Substitutions in a nanobody against a VOC domain-containing protein

Target sequence: MRFSHTIVYVERVQDSLAFWQRAFGVRPGFVHESGDYGELDTGTTKLAFASHRLAATLFDGSYRETDAARRPIGFEVSFVVDDVQAAYERAVASGAEAFAAPVEHPWGQTVAYVRDGDGTIVALGSEMEGMP

Starting nanobody, numbered sequentially along the chain: QVQLQESGGGLVQAGGSLRLSCAASGSIGRILIMGWYRQAPGKQREFVAISGDVRTDYAGSVKGRFTISRDNAKNTVYLQMNSLEPEDTAVYYCNVLALGGEYWGQGTQVTVSA

The two are predicted to dock like this:
């Protein structure tokens, strides 16, 4: 078994992709012709967005929709960045919600938190000390 | 390698019917949706219909006239096209959205004469 994708269900897939490119510098990868599904170019394991319309074709169950105006859904996506302070400032300047300012921890990692345009928690962390 | 094989196109008089089919074969990842798009001469490719596991959806211009269905045992999607109009004339493309990839058929011509 392999962890291949995290899919966030959103209102407008192309808006979510555009936000990530602007705020975090992550390029879109593959985008479906319908506009109802798209992946970010995040390497082997993909962060992707799918519309609520697509979800309605896949299963009958309901879910709490992520929404920047409401409390975040209880998960995060975590990224390693070269400069946490600079990445945090870029994200906030691009419209991300400042959720927790950069803090350097005793083990040497700096971590900050923002919410993306859909309200998803995004952690921005430095490379862990002594690890490649 | 994933291959999509389309069939069922052709020439039909207005008011007639055609049934398109598209069989998917090869090493396909998890399929999310299968569907049909069309492209008329000089126009951009447009959505026609999609089928997920539990529900279908249609472009407004074909609702009530076209029906999409799937045979998951055969990885095949069908498009039943009834009450065809000259405006339905186009190349119809099968599309499969799977995790990690999108696949297109080569297209099949549908021509509706007045």
């Amino acid at each position: 078994m392999r962890f291949s994708h995290t899919i966030v269900y959103v209102e407008r897939v192309q808006d979510s992709l555009a936000f990530w490119q602007r705020a975090f510098g992550v390029r879109p990868g593959f985008v479906h012709e319908s506009g109802d599904y798209g992946e970010l170019d995040t390497g082997t394991t993909k962060l992707a967005f799918a519309s609520h319309r697509l979800a309605a074709t896949l299963f009958d169950g309901s879910y709490r929709e992520t929404d920047a105006a409401r409390r975040p859904i209880g998960f995060e996506v975590s990224f390693v960045v070269d400069d946490v302070q600079a990445a945090y400032e870029r994200a906030v300047a691009s419209g991300a919600e400042a959720f927790a300012a950069p803090v350097e921890h005793p083990w040497g990692q700096t971590v900050a938190y923002v919410r993306d345009g859909d309200g998803t928690i995004v952690a921005l962390g430095s490379e862990m000390e002594g690890m490649p | 390698q994933v291959q999509l094989q389309e069939s069922g196109g052709g020439l039909v008089q207005a008011g007639g019917s055609l049934r398109l089919s598209c069989a998917a074969s090869g090493s396909i990842g998890r399929i999310l949706i299968m569907g049909w798009y069309r492209q008329a001469p000089g126009k951009q490719r447009e959505f026609v219909a999609i089928s997920g596991d539990v529900r279908t959806d249609y472009a407004g211009s074909v609702k009530g006239r076209f029906t999409i269905s799937r045979d998951n045992a055969k990885n095949t999607v069908y498009l039943q096209m009834n009450s065809l109009e000259p405006e339905d004339t186009a190349v119809y493309y099968c599309n499969v959205l799977a995790l990690g990839g999108e696949y297109w058929g080569q297209g099949t011509q549908v021509t509706v004469s007045a």

All structures and binding effects described here are computed predictions, not measurements.

1. The first variant changes L to D at position 97 in CDR3, where the leucine packs against target F30, H32 and Y37. The substitution is predicted to be very harmful, and no reliable complex emerges. A short, charged side chain probably cannot replace a hydrophobic one among these rings, where it would be costly to strip of water.

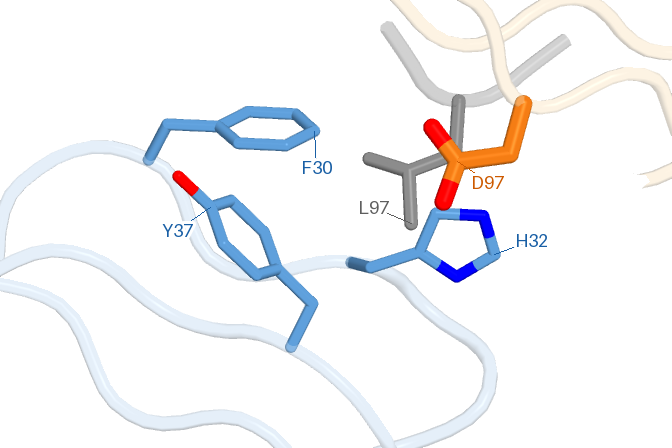
L to D at position 97 beside target F30, H32 and Y37, with the old side chain gray, the new one orange and target residues blue. Dashes in these pictures mark polar contacts in a single prediction; the text goes by what most predictions agree on, which may be fewer bonds.

2. D changes to N at position 53 in CDR2, a residue that forms a backbone-to-backbone hydrogen bond with target T57. Predicted affinity is higher, and this variant becomes the parent, the design on which further substitutions are made. The asparagine keeps that bond, packs against target L58 and hydrogen-bonds to its backbone. A neutral amide likely suits this spot because it can donate a hydrogen bond and sit near a leucine without burying a charge.

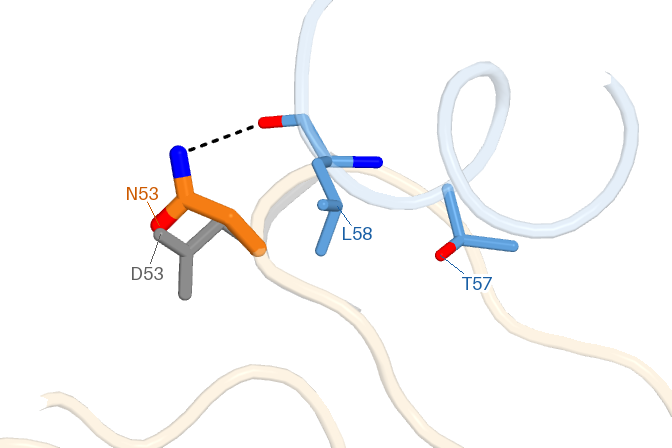
D to N at position 53, with target T57 and L58.

3. I changes to Y at position 50 in CDR2, where the isoleucine has no consistent contact with the target. The modelled interaction gets much stronger, and the variant becomes the parent. The tyrosine packs against target S34 and hydrogen-bonds to target D36, suggesting that its long ring and hydroxyl span a gap that isoleucine cannot. Elsewhere, nanobody Y37 gains a hydrogen bond to the backbone of target S34, while N53 loses its bond to the backbone of target L58.

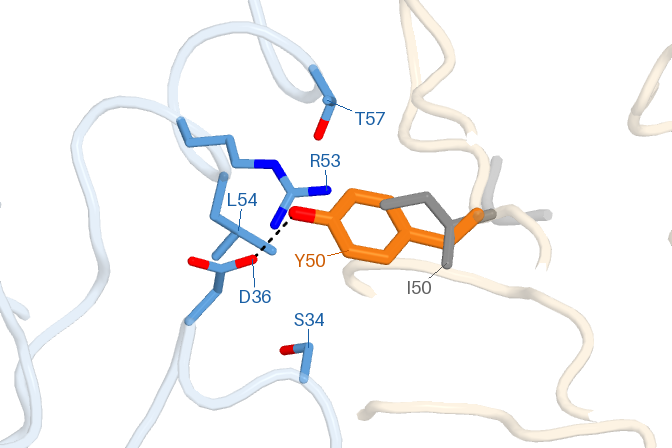
I to Y at position 50, with target S34, D36, R53, L54 and T57.

4. L changes to I at position 99 in CDR3, where the leucine rests against target H5. Predicted affinity is lower. The isoleucine still touches H5, but nanobody I33 loses its contact with target H32. Branching closer to the backbone may fit the loop less well, although the contacts give no clear explanation.

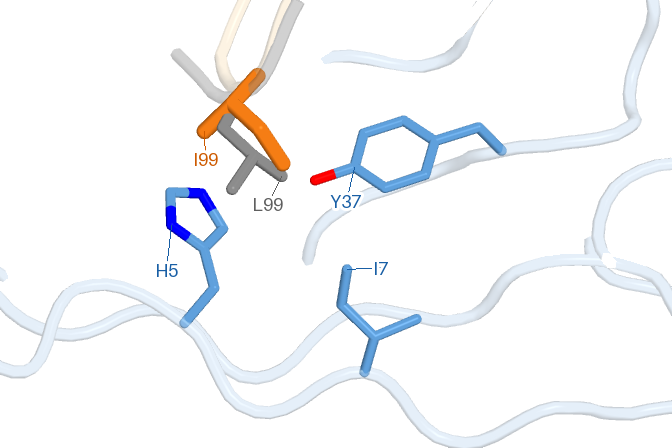
L to I at position 99, with target H5, I7 and Y37.

5. G changes to N at position 52 in CDR2, where the glycine only grazes target T57 and L58. This is predicted to be very harmful, with no dependable binding arrangement. There may be no room for a side chain so close to the target helix, or the loop may need a backbone conformation that favors glycine.

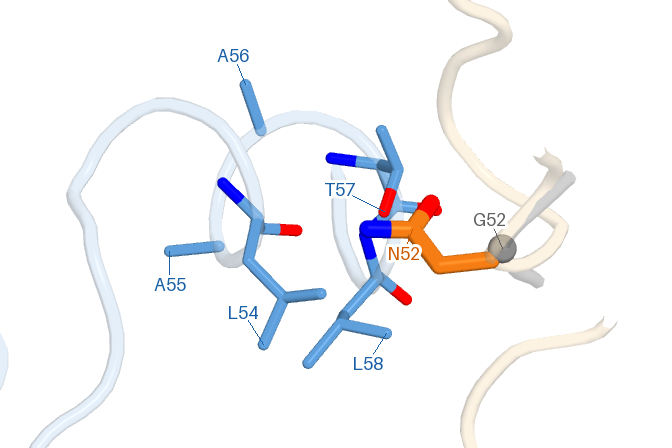
G to N at position 52, overlaid on the parent's pose, with target L54, A55, A56, T57 and L58.

6. Y changes to K at position 50, replacing the ring that contacts target S34 and hydrogen-bonds to target D36. Predicted affinity is much lower, and the placement of the nanobody becomes uncertain. Although lysine could in principle pair with D36, a flexible charged chain apparently cannot stand in for the rigid ring and its hydroxyl.

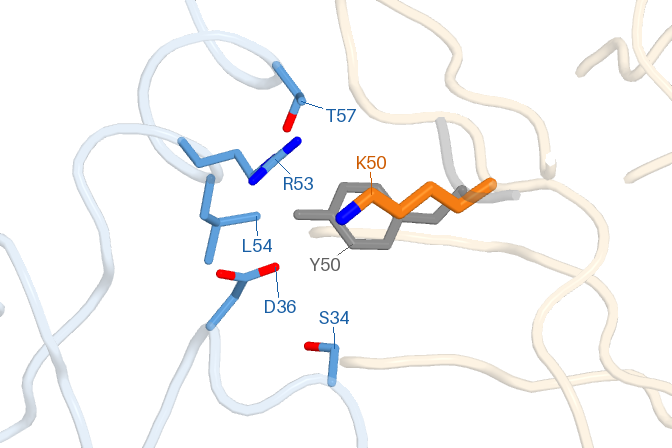
Y to K at position 50, with target S34, D36, R53, L54 and T57.

7. R changes to V at position 55 in CDR2. The arginine forms a salt bridge with target D60, hydrogen-bonds to the backbone of target A56 and F59, and pairs its own backbone with that of target T57. The modelled interaction gets much weaker, leaving no trustworthy complex. Valine lacks the reach, charge and side-chain donors of arginine, which probably anchor CDR2 at the end of the target helix.

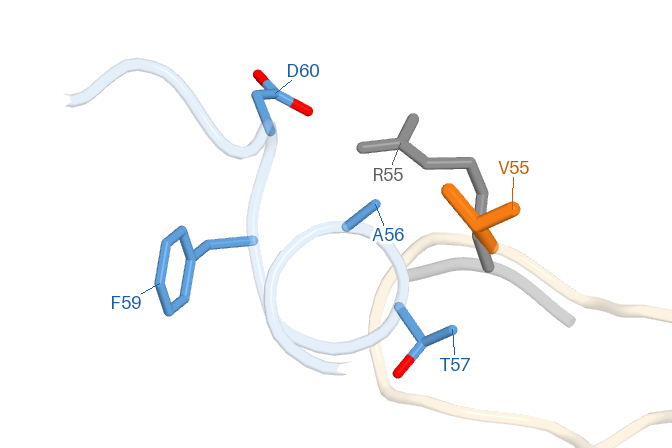
R to V at position 55, with target A56, T57, F59 and D60.

8. E changes to M at position 102 in CDR3. The glutamate packs against target F30 and H32 and hydrogen-bonds to the backbone of target E33, while lying near that residue's negative charge. The substitution is predicted to be very harmful. Methionine keeps both ring contacts but not the hydrogen bond, and nanobody R55 loses its bond to the backbone of target F59. Packing alone appears insufficient here, even with the charge repulsion removed.

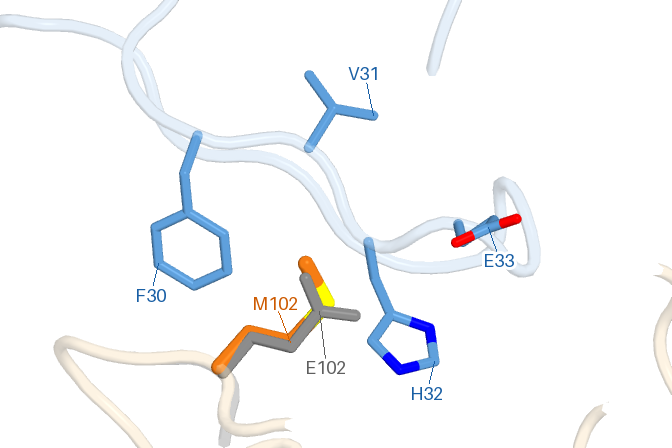
E to M at position 102, with target F30, V31, H32 and E33.

9. E changes to L at position 102, again replacing the glutamate beside target F30, H32 and E33. Predicted affinity is much lower, and no reliable arrangement is found. Together with methionine, this suggests that a hydrophobic side chain is a poor match for the site.

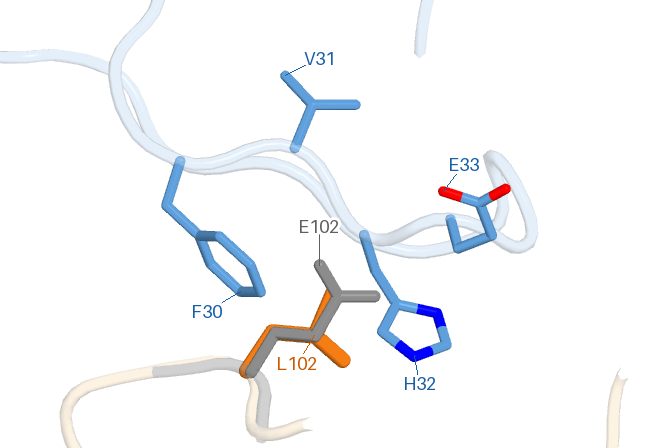
E to L at position 102, overlaid on the parent's pose, with target F30, V31, H32 and E33.

10. E changes to S at position 102, putting a small hydroxyl side chain in place of the acid that contacts target F30, H32 and E33. The modelled interaction gets weaker, though less so than with methionine or leucine. Serine touches only F30, and nanobody I33 loses target H32. Polarity seems better tolerated than hydrophobicity, but the carboxylate itself may matter.

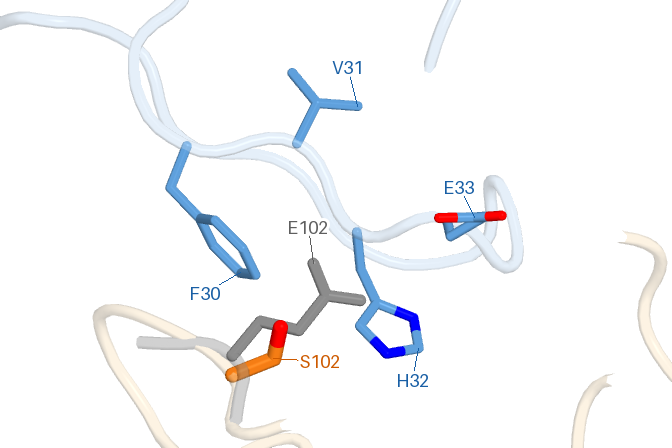
E to S at position 102, with target F30, V31, H32 and E33.

11. G changes to R at position 52, where the glycine lies lightly against target T57 and L58. Predicted affinity is much lower, and the complex cannot be modelled with confidence. The agreement with asparagine, despite the difference in size and charge, points to a need for glycine's smallness or flexibility.

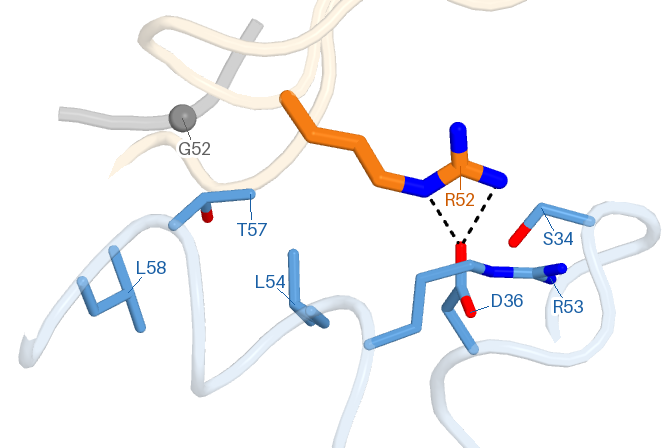
G to R at position 52, with target S34, D36, R53, L54, T57 and L58.

12. V changes to F at position 54 in CDR2. The valine packs against target T57, L58 and F59 and shares a backbone hydrogen bond with T57. The substitution is predicted to be harmful. Phenylalanine retains the bond, but its packing shifts from T57 toward target D60. Nanobody I33, N53 and R55 lose contacts with target H32, L58 and F59, respectively, so the larger ring probably nudges its neighbors out of place.

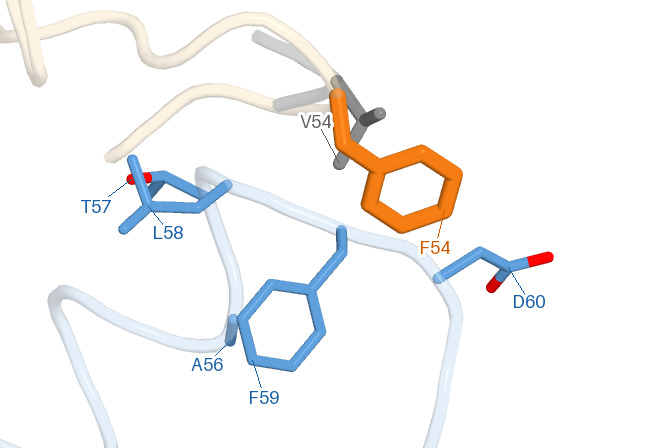
V to F at position 54, with target A56, T57, L58, F59 and D60.

13. L changes to R at position 99, replacing the leucine that lies against target H5. The modelled interaction gets much weaker. Arginine merely brushes target S4, H5 and I7. Nanobody Y37 gains packing against target S34, but nanobody L32 and I33 lose target Y37 and H32, respectively. A long, charged side chain seems unable to settle on this strand surface as leucine does.

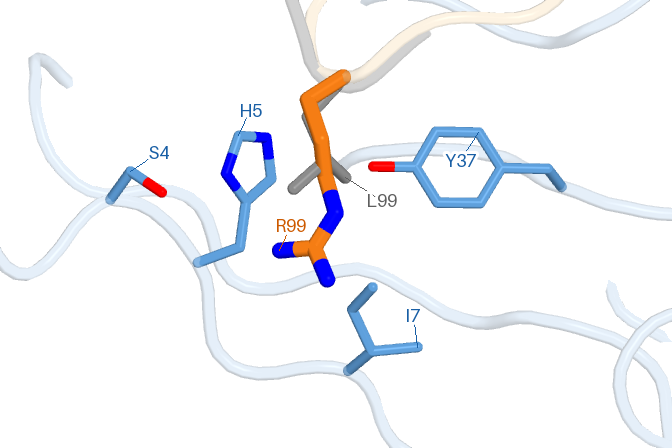
L to R at position 99, with target S4, H5, I7 and Y37.

14. L changes to P at position 99, the residue in contact with target H5. Predicted affinity is lower. As with isoleucine, the H5 contact survives and nanobody I33 loses target H32. Proline may constrain CDR3 unfavorably, and the series suggests that leucine's shape matters as well as its nonpolar character.

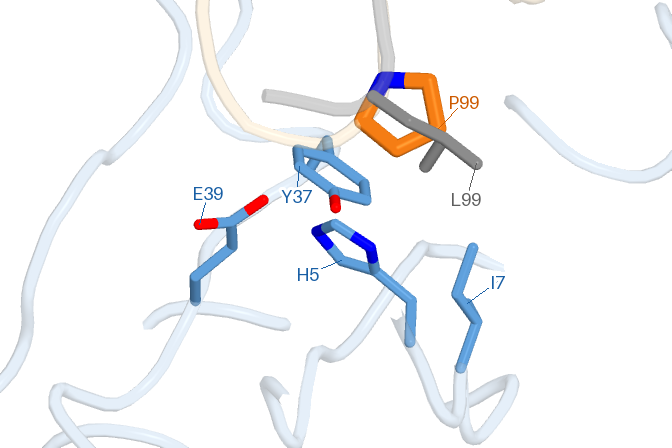
L to P at position 99, with target H5, I7, Y37 and E39.

15. V changes to Y at position 54, where the valine sits against target T57, L58 and F59. This is predicted to be harmful. Tyrosine reproduces the shifted packing of phenylalanine and the same three losses at other nanobody residues, while adding a hydrogen bond to target D60. That extra bond apparently does not offset the cost of a bulky ring.

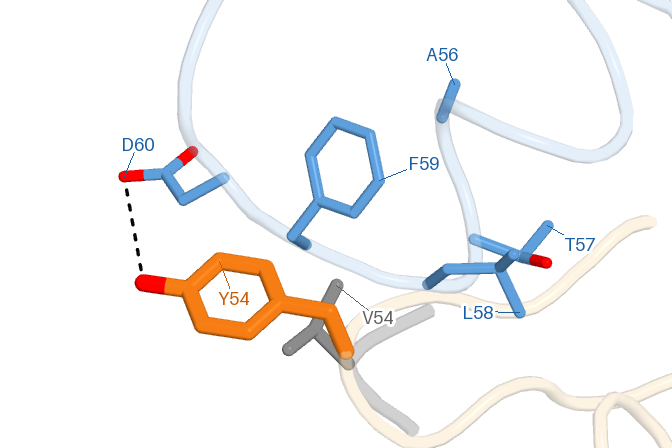
V to Y at position 54, with target A56, T57, L58, F59 and D60.

16. E changes to D at position 102, shortening the acid that touches target F30 and H32 and hydrogen-bonds to the backbone of target E33. Predicted affinity is higher, and the variant becomes the parent. Aspartate contacts only F30. Nanobody I33 loses target H32, and nanobody Y37 loses its contacts with target E33 and S34, so the contacts do not explain the gain. Distance from the charge of E33 may help, but the neutral replacements also remove that repulsion. One possibility is that the site favors a negative charge held farther from E33.

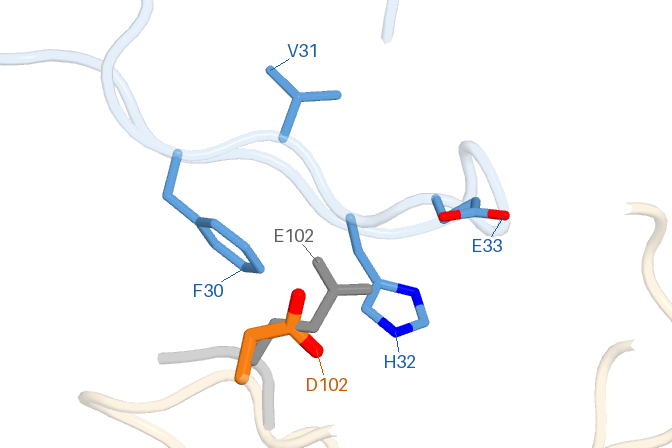
E to D at position 102, with target F30, V31, H32 and E33.

17. N changes to S at position 53, where the asparagine packs against target L58 and forms a backbone hydrogen bond with target T57. The substitution is predicted to be harmless but brings no clear gain, so the parent is kept. Serine preserves the T57 bond and trades packing against L58 for a hydrogen bond to its backbone, while nanobody Y50 gains contact with target L54. Either small, neutral, polar residue appears to suit the position.

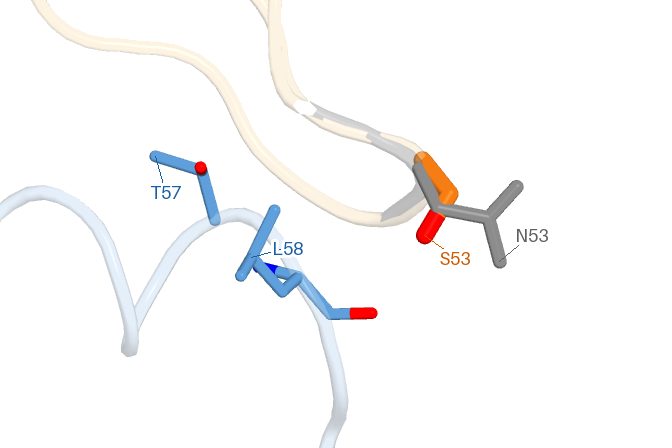
N to S at position 53, with target T57 and L58.

18. L changes to H at position 32 in CDR1, where the leucine packs against target Y37. The modelled interaction gets much weaker, and no credible complex remains. A polar, rigid imidazole probably makes a poor replacement for leucine's hydrophobic contact with the tyrosine ring.

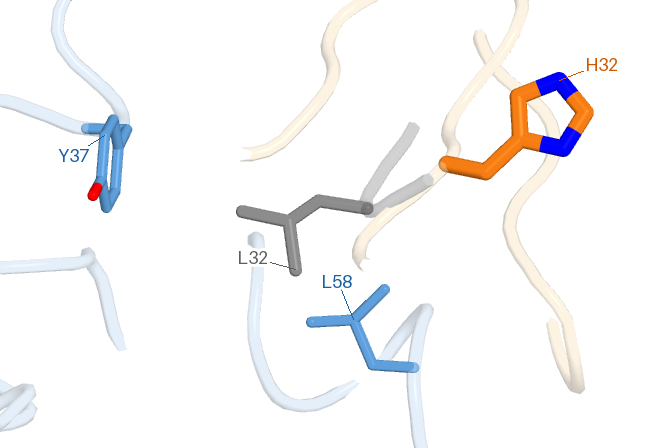
L to H at position 32, with target Y37 and L58.

The best design is variant 16, which carries I to Y at position 50, D to N at position 53 and E to D at position 102. Its interface is modelled with confidence, and its predicted affinity is much higher than that of the starting nanobody.

Final sequence: QVQLQESGGGLVQAGGSLRLSCAASGSIGRILIMGWYRQAPGKQREFVAYSGNVRTDYAGSVKGRFTISRDNAKNTVYLQMNSLEPEDTAVYYCNVLALGGDYWGQGTQVTVSA

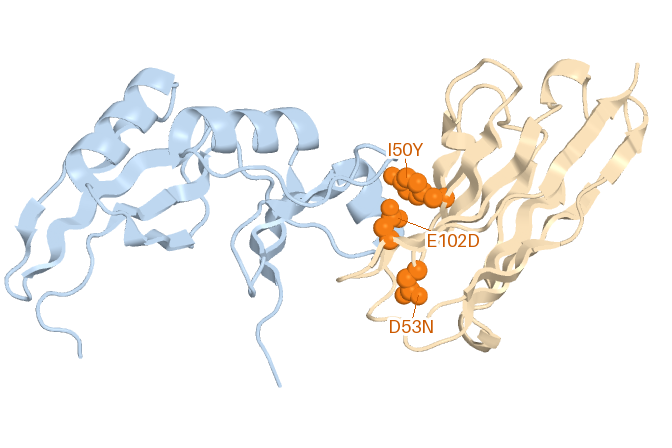
The final complex, with the target pale blue, the nanobody pale orange and the side chains that differ from the start as orange spheres.

The predictions favor a binder that engages two regions of this target. At the helix and loop running from target R53 to D60, CDR2 residues 53 to 55 hydrogen-bond to the backbone of target T57. The preferred side chains are glycine at 52, a small neutral polar residue at 53, a compact valine at 54 and arginine at 55 to pair with target D60. Tyrosine at 50 reaches across to target S34 and D36 and gives the largest predicted gain.

At the ring-rich surface formed by target H5, F30, H32 and Y37, the predictions favor leucines at nanobody positions 32, 97 and 99, and an acid, preferably aspartate, at 102. Further contacts are present but untested: nanobody R45 and D57 form salt bridges with target E33 and R53, nanobody N95 hydrogen-bonds to target H32, and nanobody I33 and W104 pack against target L54 and E33, respectively.

The changes to avoid, by these predictions, are polar or charged replacements for the three leucines, isoleucine or proline at 99, lysine at 50, added bulk at 52, aromatic rings at 54, loss of the arginine at 55 and uncharged residues, especially hydrophobic ones, at 102.